# Designing a nanobody against an AraC/XylS-type domain

The target is a bacterial HTH araC/xylS-type domain-containing protein.

Target sequence: MNPVQKALWFVEGHLQNDLSLESIAAACHVSPYHLTRAFAATMGLSLMRYVRARRLSEAAQRLAAGADDILTIALDYQYGSHEAFTRAFRERFERTPEQVRAQGYLAELSLKD

Starting nanobody, numbered sequentially rather than by an antibody scheme: QVQLQESGGGLVQPGGSLRLSCAASGSIASLLMVGWYRQAPGKQREPVAISFLIVGEMYAEPVKGRFTISRDNAQNKVYLQMNSLKPEDTAVYYCWLLGLDLYTQSWGQGTQVTVSS

Here is the predicted structure of the unmutated complex.
Amino acid sequence: MNPVQKALWFVEGHLQNDLSLESIAAACHVSPYHLTRAFAATMGLSLMRYVRARRLSEAAQRLAAGADDILTIALDYQYGSHEAFTRAFRERFERTPEQVRAQGYLAELSLKD
Amino acid sequence: QVQLQESGGGLVQPGGSLRLSCAASGSIASLLMVGWYRQAPGKQREPVAISFLIVGEMYAEPVKGRFTISRDNAQNKVYLQMNSLKPEDTAVYYCWLLGLDLYTQSWGQGTQVTVSS
């Protein structure tokens, strides 16, 4: 579907920018309602859950590569604090950002869903 | 973890063509995305071409009509055919994949493409 394809491209190019349902829908030239329905029907998860998952995955890659400042990473992906970022990160990866940075890789992380 | 290795880069004159190849160490048939990114000196890495499992292919505007992504699921390879090359296409090109879990991803080591007159 054209709207879902456009949304995927836009999100992947803007993970460090402010992303809202409204801004993504505007970039795709469709209503937020239409995009929400089309994305969920095609992808099997909500658009904003997709955005959150992708941001955390990109953050994890930066941490594994040795990124120095966890707060900078959190702010880059639009978390309001280190603590909010750490909680979301642990929920998804069952590891803290500090643990992933110290390990230097993401192998053997258990993903639930 | 799937490992990716690019080949086919090199030096080419403007207007020339190159075909990049990316060999994967595992299956690419059920991946959400496979694609090509590039990074020029002093610039951020940017998407060039992405093949989505469900919704076809998309290209960055500067390469539309000149570049074509394709994949061979049987051989676990991804290709980028680059035609009508311009100096602005000079960059390191990286193969990339993203799994259906939205977490499992891999990057190749990169292959240099230099377009120079």

All structures and outcomes here are computed predictions, not measurements.

Mutant 1. With Phe52Ser, predicted affinity goes up. In the binder's CDR2 loop, the phenylalanine ring lies against target Gln5 and Leu8, whereas serine finds no lasting partner. Binder Met33 loses target Leu8 and binder Glu57 loses a backbone hydrogen bond, but binder Ile54, Val55 and Met58 pick up target Met43, Leu8 and Met1, respectively. Removing the bulky ring may let its neighbours settle closer. This becomes the best design so far.

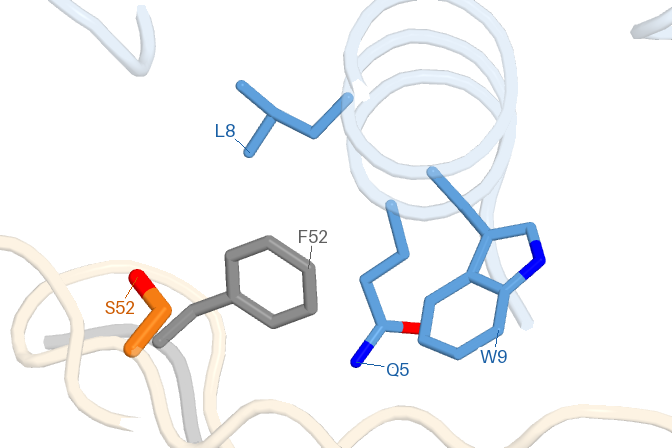
Phe52Ser near target Gln5, Leu8 and Trp9, with the old side chain in gray, the new one in orange and target residues in blue. Here and below, any dashes link polar atoms that lie close in one sampled model; a bond that most other predictions lack is treated as absent in the text.

Mutant 2. The model suggests that Asp101Gln leaves affinity higher than before. Either side chain at this CDR3 position only grazes target Arg92 and Leu111, so the benefit of dropping the negative charge or lengthening the side chain is probably indirect. Binder Leu102 leaves target Tyr50 and Ala53 and gains a backbone hydrogen bond to target Arg92. Binder Tyr103 now meets target Tyr50 and forms a backbone hydrogen bond to target Arg54. The substitution is kept.

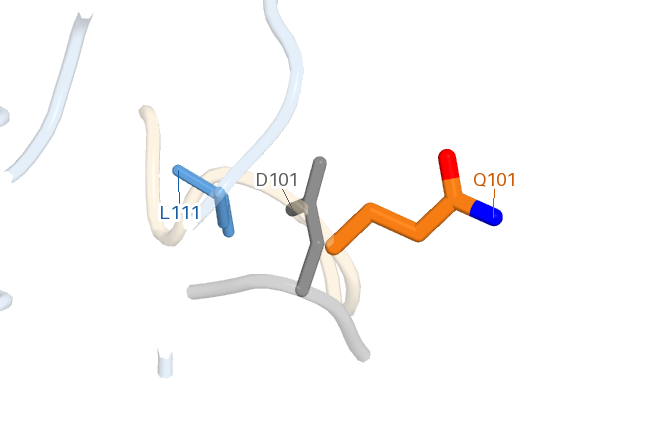
Asp101Gln beside target Leu111.

Mutant 3. Think of Gln101Val plus Leu102Ile as neutral for predicted binding. Position 101 stays at the edge of the interface. Isoleucine at 102 loses target Leu111 but keeps target Leu109 and the hydrogen bonds to target Ser57 and Arg92. Those bonds use the binder's backbone, which may be why a similar side chain can stand in. Neither substitution is carried forward.

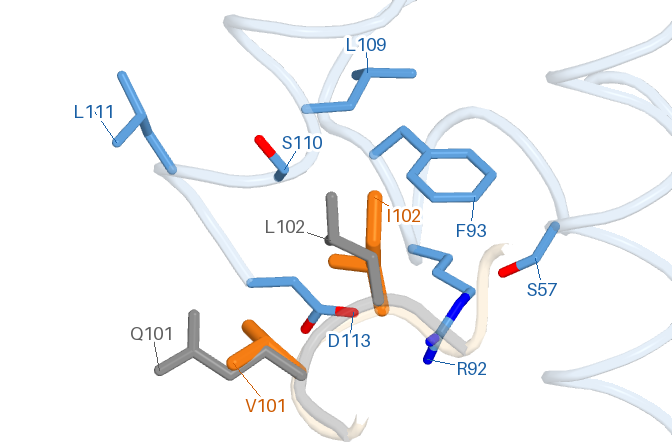
Gln101Val and Leu102Ile among target residues including Ser57, Arg92, Leu109 and Leu111.

Mutant 4. With Tyr103Trp and Thr104Ile together, predicted affinity goes down. Binder Tyr103 nestles among target Leu45, Tyr50, Ala53 and Arg54, while the larger tryptophan rests on target Arg92 instead. Isoleucine loses the threonine's contact with target Gln61, and the whole nanobody shifts. Tryptophan may fit the tyrosine's site poorly, though the two effects cannot be separated here. Both are discarded.

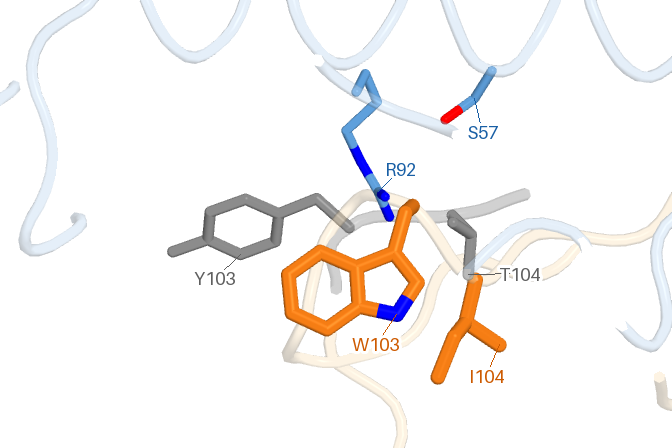
Tyr103Trp and Thr104Ile near target Ser57 and Arg92, with the old binder overlaid on the new pose.

Mutant 5. The model suggests that Leu98Phe lowers affinity. This CDR3 leucine leans on target Arg54, whose long carbon chain offers a nonpolar surface. Phenylalanine keeps that contact and adds target Ala53, but binder Tyr103 loses target Tyr50 and binder Leu102 loses its hydrogen bond to target Ser57. The ring seems to make room at its neighbours' expense, and leucine stays.

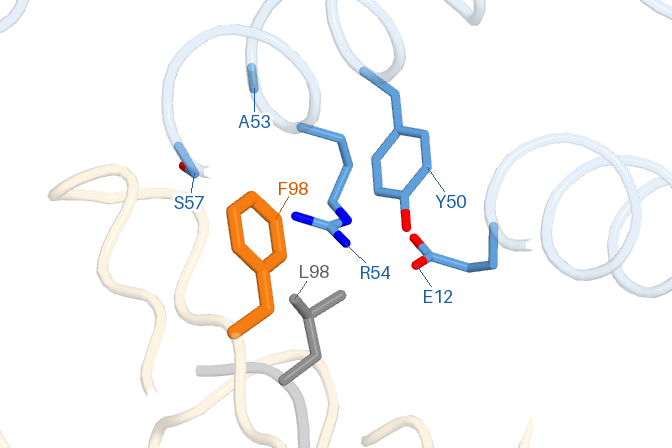
Leu98Phe with target Glu12, Tyr50, Ala53, Arg54 and Ser57.

Mutant 6. Think of Leu100Arg as a neutral substitution for modelled binding. Although it sits in CDR3, neither residue makes sustained contact with the target, which likely explains why swapping a greasy side chain for a charged one matters so little. The best design so far is unchanged.

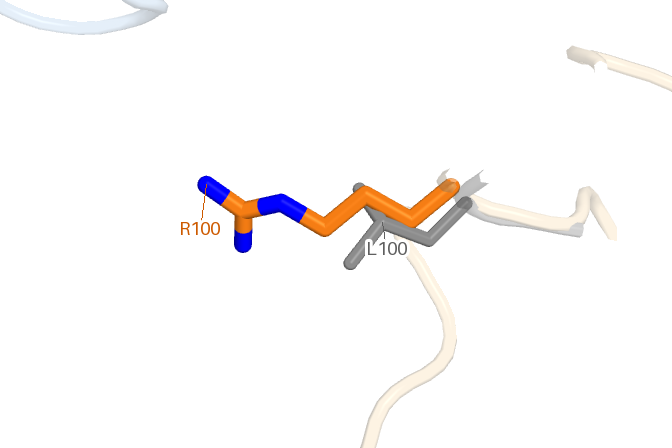
Leu100Arg, with no target residue near enough to show.

Mutant 7. With Tyr59Ser, predicted affinity stays about level. Both residues merely brush target Met1 and Trp9, so this CDR2 ring appears dispensable. Binder Glu57 regains its backbone hydrogen bond to target Gln5 without a clear benefit, and the substitution is not adopted.

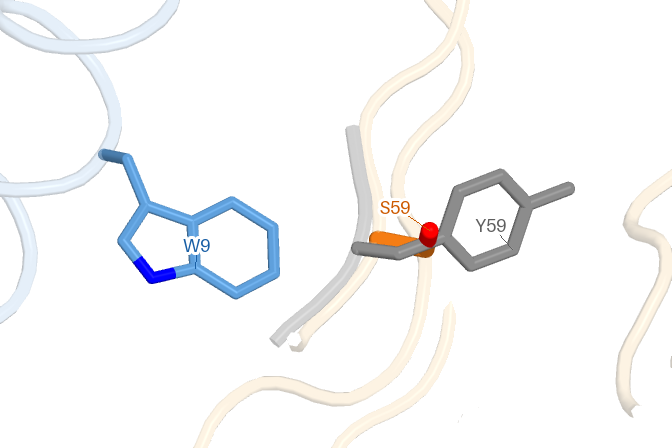
Tyr59Ser beside target Trp9.

Mutant 8. The model suggests that Ile54His leaves affinity roughly where it was. In CDR2, isoleucine touches target Thr42, while histidine touches the adjacent Met43. Binder Val55 gains target Val4, but binder Leu32 loses target Met43 and binder Gln105 loses its hydrogen bond to target Glu58. The gains and losses may cancel, and isoleucine remains.

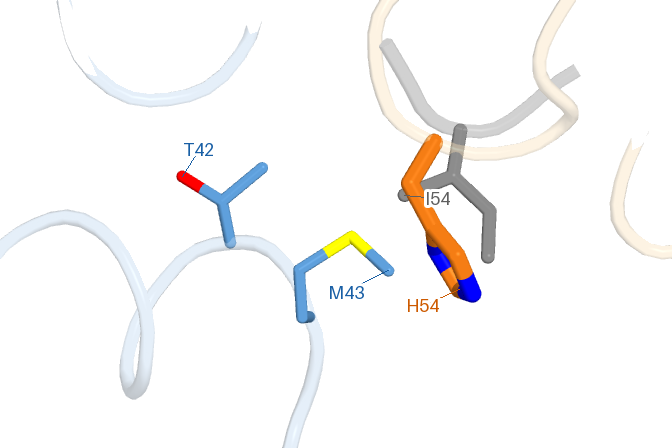
Ile54His next to target Thr42 and Met43.

Mutant 9. Think of Tyr103Ser as a downgrade to predicted binding. The tyrosine's contacts with target Leu45, Tyr50, Ala53 and Arg54 disappear, along with its backbone hydrogen bond, and serine reaches only target Leu111. Binder Leu102 returns to target Tyr50 and Ala53, but apparently cannot make up for the broad aromatic ring. Tyrosine is retained.

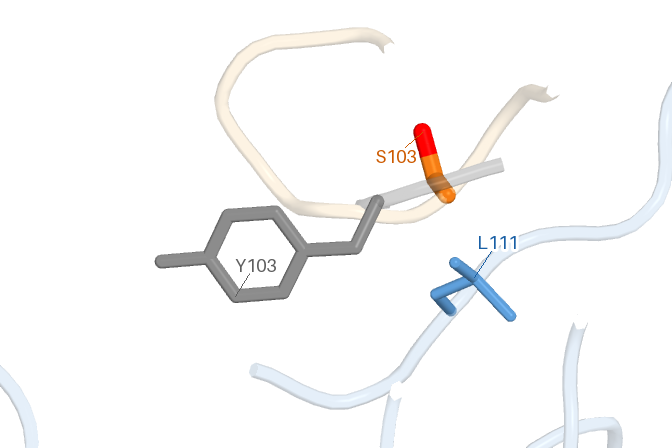
Tyr103Ser near target Leu111, with the old binder overlaid on the new pose.

Mutant 10. With Leu98Asp, predicted affinity goes sharply down. An acid might look like a natural partner for target Arg54, yet aspartate holds no stable contact where leucine lay against that arginine. The nanobody shifts, and binder Leu102 loses its hydrogen bond to target Ser57. Burying a charge is costly, and nearby target Glu12 may also repel it. The mutant is dropped.

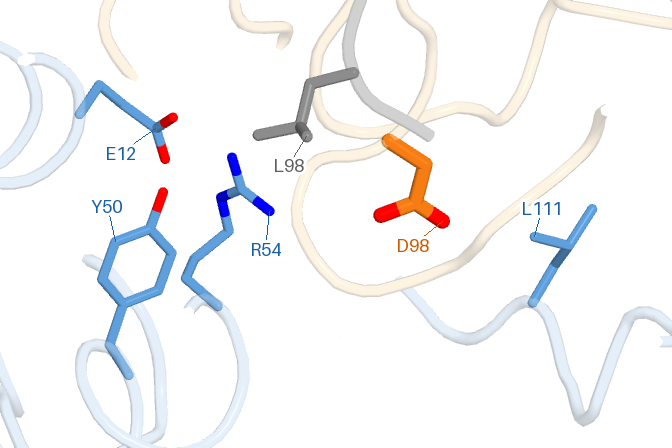
Leu98Asp with target Glu12, Tyr50, Arg54 and Leu111.

Mutant 11. The model suggests that Tyr59Trp with Leu98Pro leaves affinity far lower than before. Position 59 still only skims target Trp9, while proline loses the leucine's contact with target Arg54 and the binder moves. Given the other results at 98, the backbone-constraining proline is the likelier cause, but this pair does not isolate it. Neither is kept.

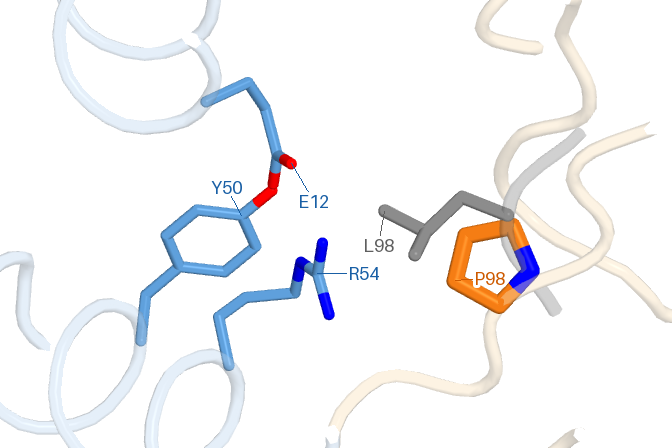
Leu98Pro with target Glu12, Tyr50 and Arg54.

Mutant 12. Think of Leu98Ser as a major downgrade to expected binding. Contact with target Arg54 vanishes again, the binder repositions, and its CDR1 residues Leu32 and Met33 lose target Met43 and Glu12, respectively. Serine has neither aspartate's charge nor proline's rigidity, so the shared problem is probably the missing hydrophobic bulk. Leucine stays.

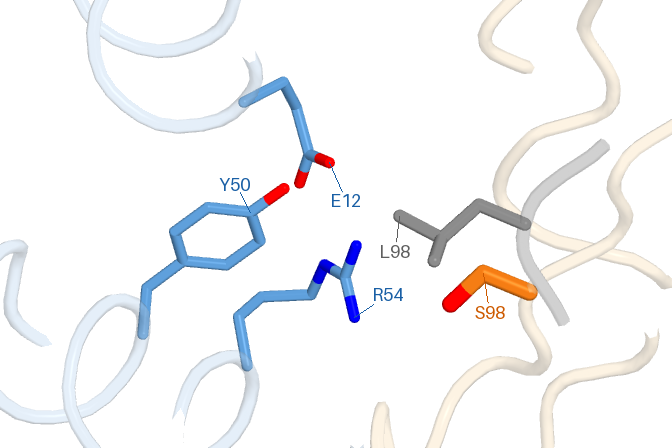
Leu98Ser with target Glu12, Tyr50 and Arg54.

Mutant 13. With Leu31Ala and Glu57Leu together, predicted affinity goes up. Position 31 in CDR1 has no persistent target contact before or after. In CDR2, Glu57 only grazes target Gln5, whereas Leu57 makes a backbone hydrogen bond to it, although binder Val55 stops packing against that glutamine. Leucine may help by positioning the loop, but neither substitution can take the credit alone. Both enter the best design so far.

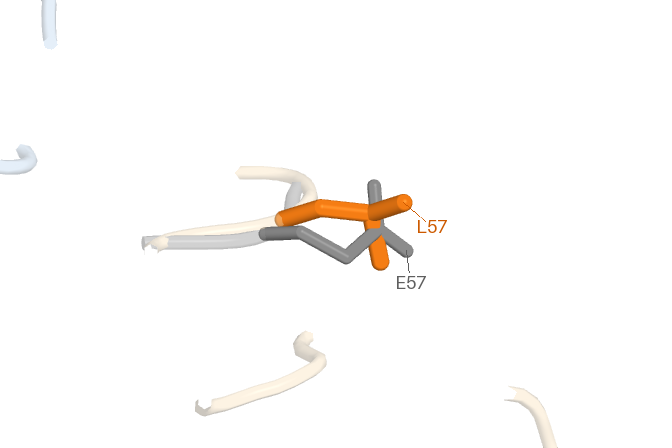
Glu57Leu, with no target residue near enough to show.

Mutant 14. The model suggests that Tyr103Gln greatly lowers affinity. Glutamine gives up the tyrosine's hold on target Tyr50, Ala53 and Arg54 and touches target Leu111 instead. The nanobody shifts, and its Leu57 loses the hydrogen bond to target Gln5. A flexible polar side chain seems a poor replacement for the flat ring, and the mutant is set aside.

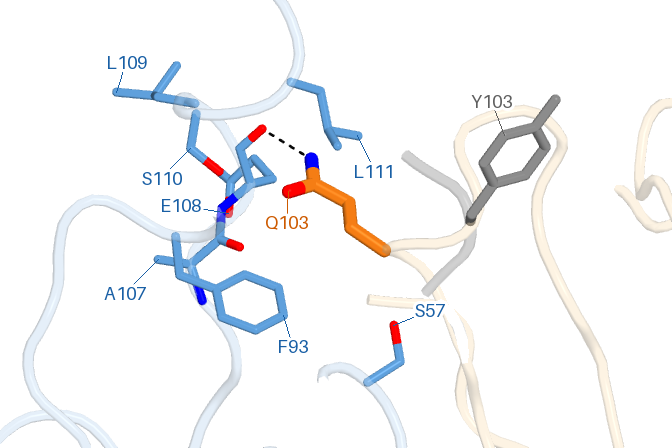
Tyr103Gln near target residues including Ser57, Phe93, Leu109 and Leu111, with the old binder overlaid on the new pose.

Mutant 15. Think of Ile54Val as neutral for computed binding. Valine is one carbon smaller and still reaches target Thr42. Binder Leu32 loses contact with target Tyr50 at no evident cost. The best design so far keeps isoleucine.

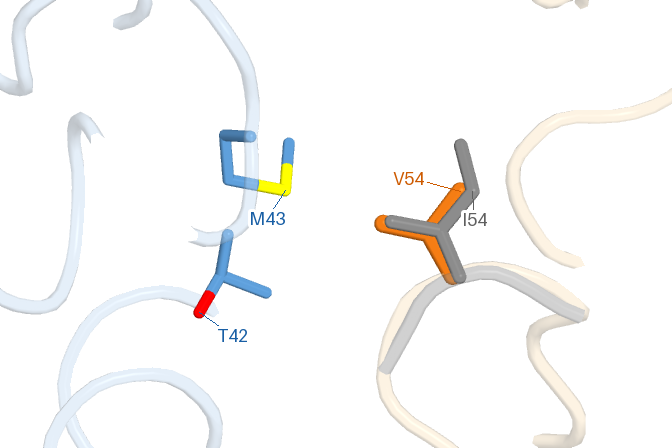
Ile54Val next to target Thr42 and Met43.

Mutant 16. With Ile50Pro, predicted affinity falls steeply. Both residues lie against target Trp9, so that contact does not explain the drop. Further along CDR2, binder Val55 loses its backbone hydrogen bond to target Gln5 and trades packing on target Leu8 for Val4 and Gln5. Proline cannot donate a backbone hydrogen bond and may distort the strand supporting the loop. It is not kept.

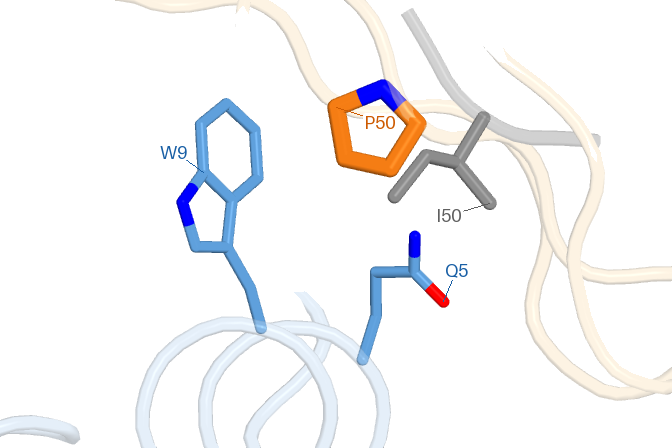
Ile50Pro beside target Gln5 and Trp9.

The best design overall is mutant 13, which carries Leu31Ala, Phe52Ser, Glu57Leu and Asp101Gln. It is predicted to bind far better than the starting nanobody, and its interface is modelled with confidence.

Final sequence: QVQLQESGGGLVQPGGSLRLSCAASGSIASALMVGWYRQAPGKQREPVAISSLIVGLMYAEPVKGRFTISRDNAQNKVYLQMNSLKPEDTAVYYCWLLGLQLYTQSWGQGTQVTVSS

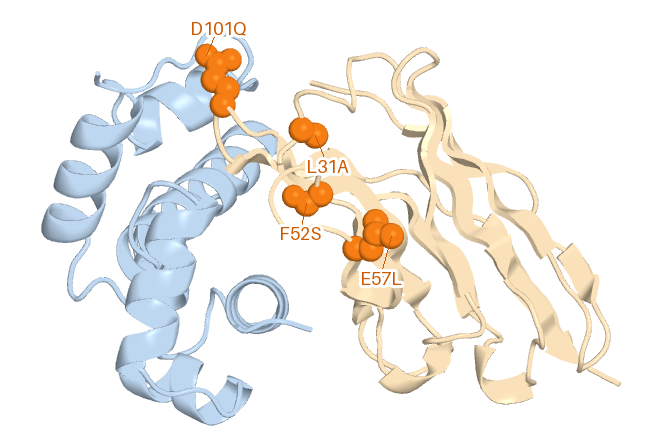
The final complex, with the target in pale blue, the binder in pale orange and the side chains that differ from the start as orange spheres.

What does this target want from a binder? The predictions favor a CDR3 with a medium-sized hydrophobic leucine at 98, against target Arg54, and a tyrosine at 103, against target Tyr50, Ala53 and Arg54. Every mutant that alters either position fares worse. Around them, the backbone of binder Leu102 hydrogen-bonds to target Ser57 and Arg92, and binder Gln105 bonds to target Glu58 and Gln61.

On the target's first helix, the favored design surrounds Trp9 with the binder's nonpolar Pro47, Ile50, Met58 and Ala60, and holds target Gln5 through the backbone of binder residues 55 and 57. The predictions prefer a small serine to phenylalanine at binder position 52, glutamine to aspartate at 101, and Ala31 with Leu57 as a pair. Binder positions 54 and 100 tolerate the changes tried, and 59 accepts serine.

The predictions argue against proline at binder position 50, polar or bulkier residues at 98, and loss of the tyrosine ring at 103. They also warn against judging a design by one new contact: a hydrogen bond from binder Tyr37 to target Glu12 appears repeatedly, but only in mutants predicted to bind more weakly.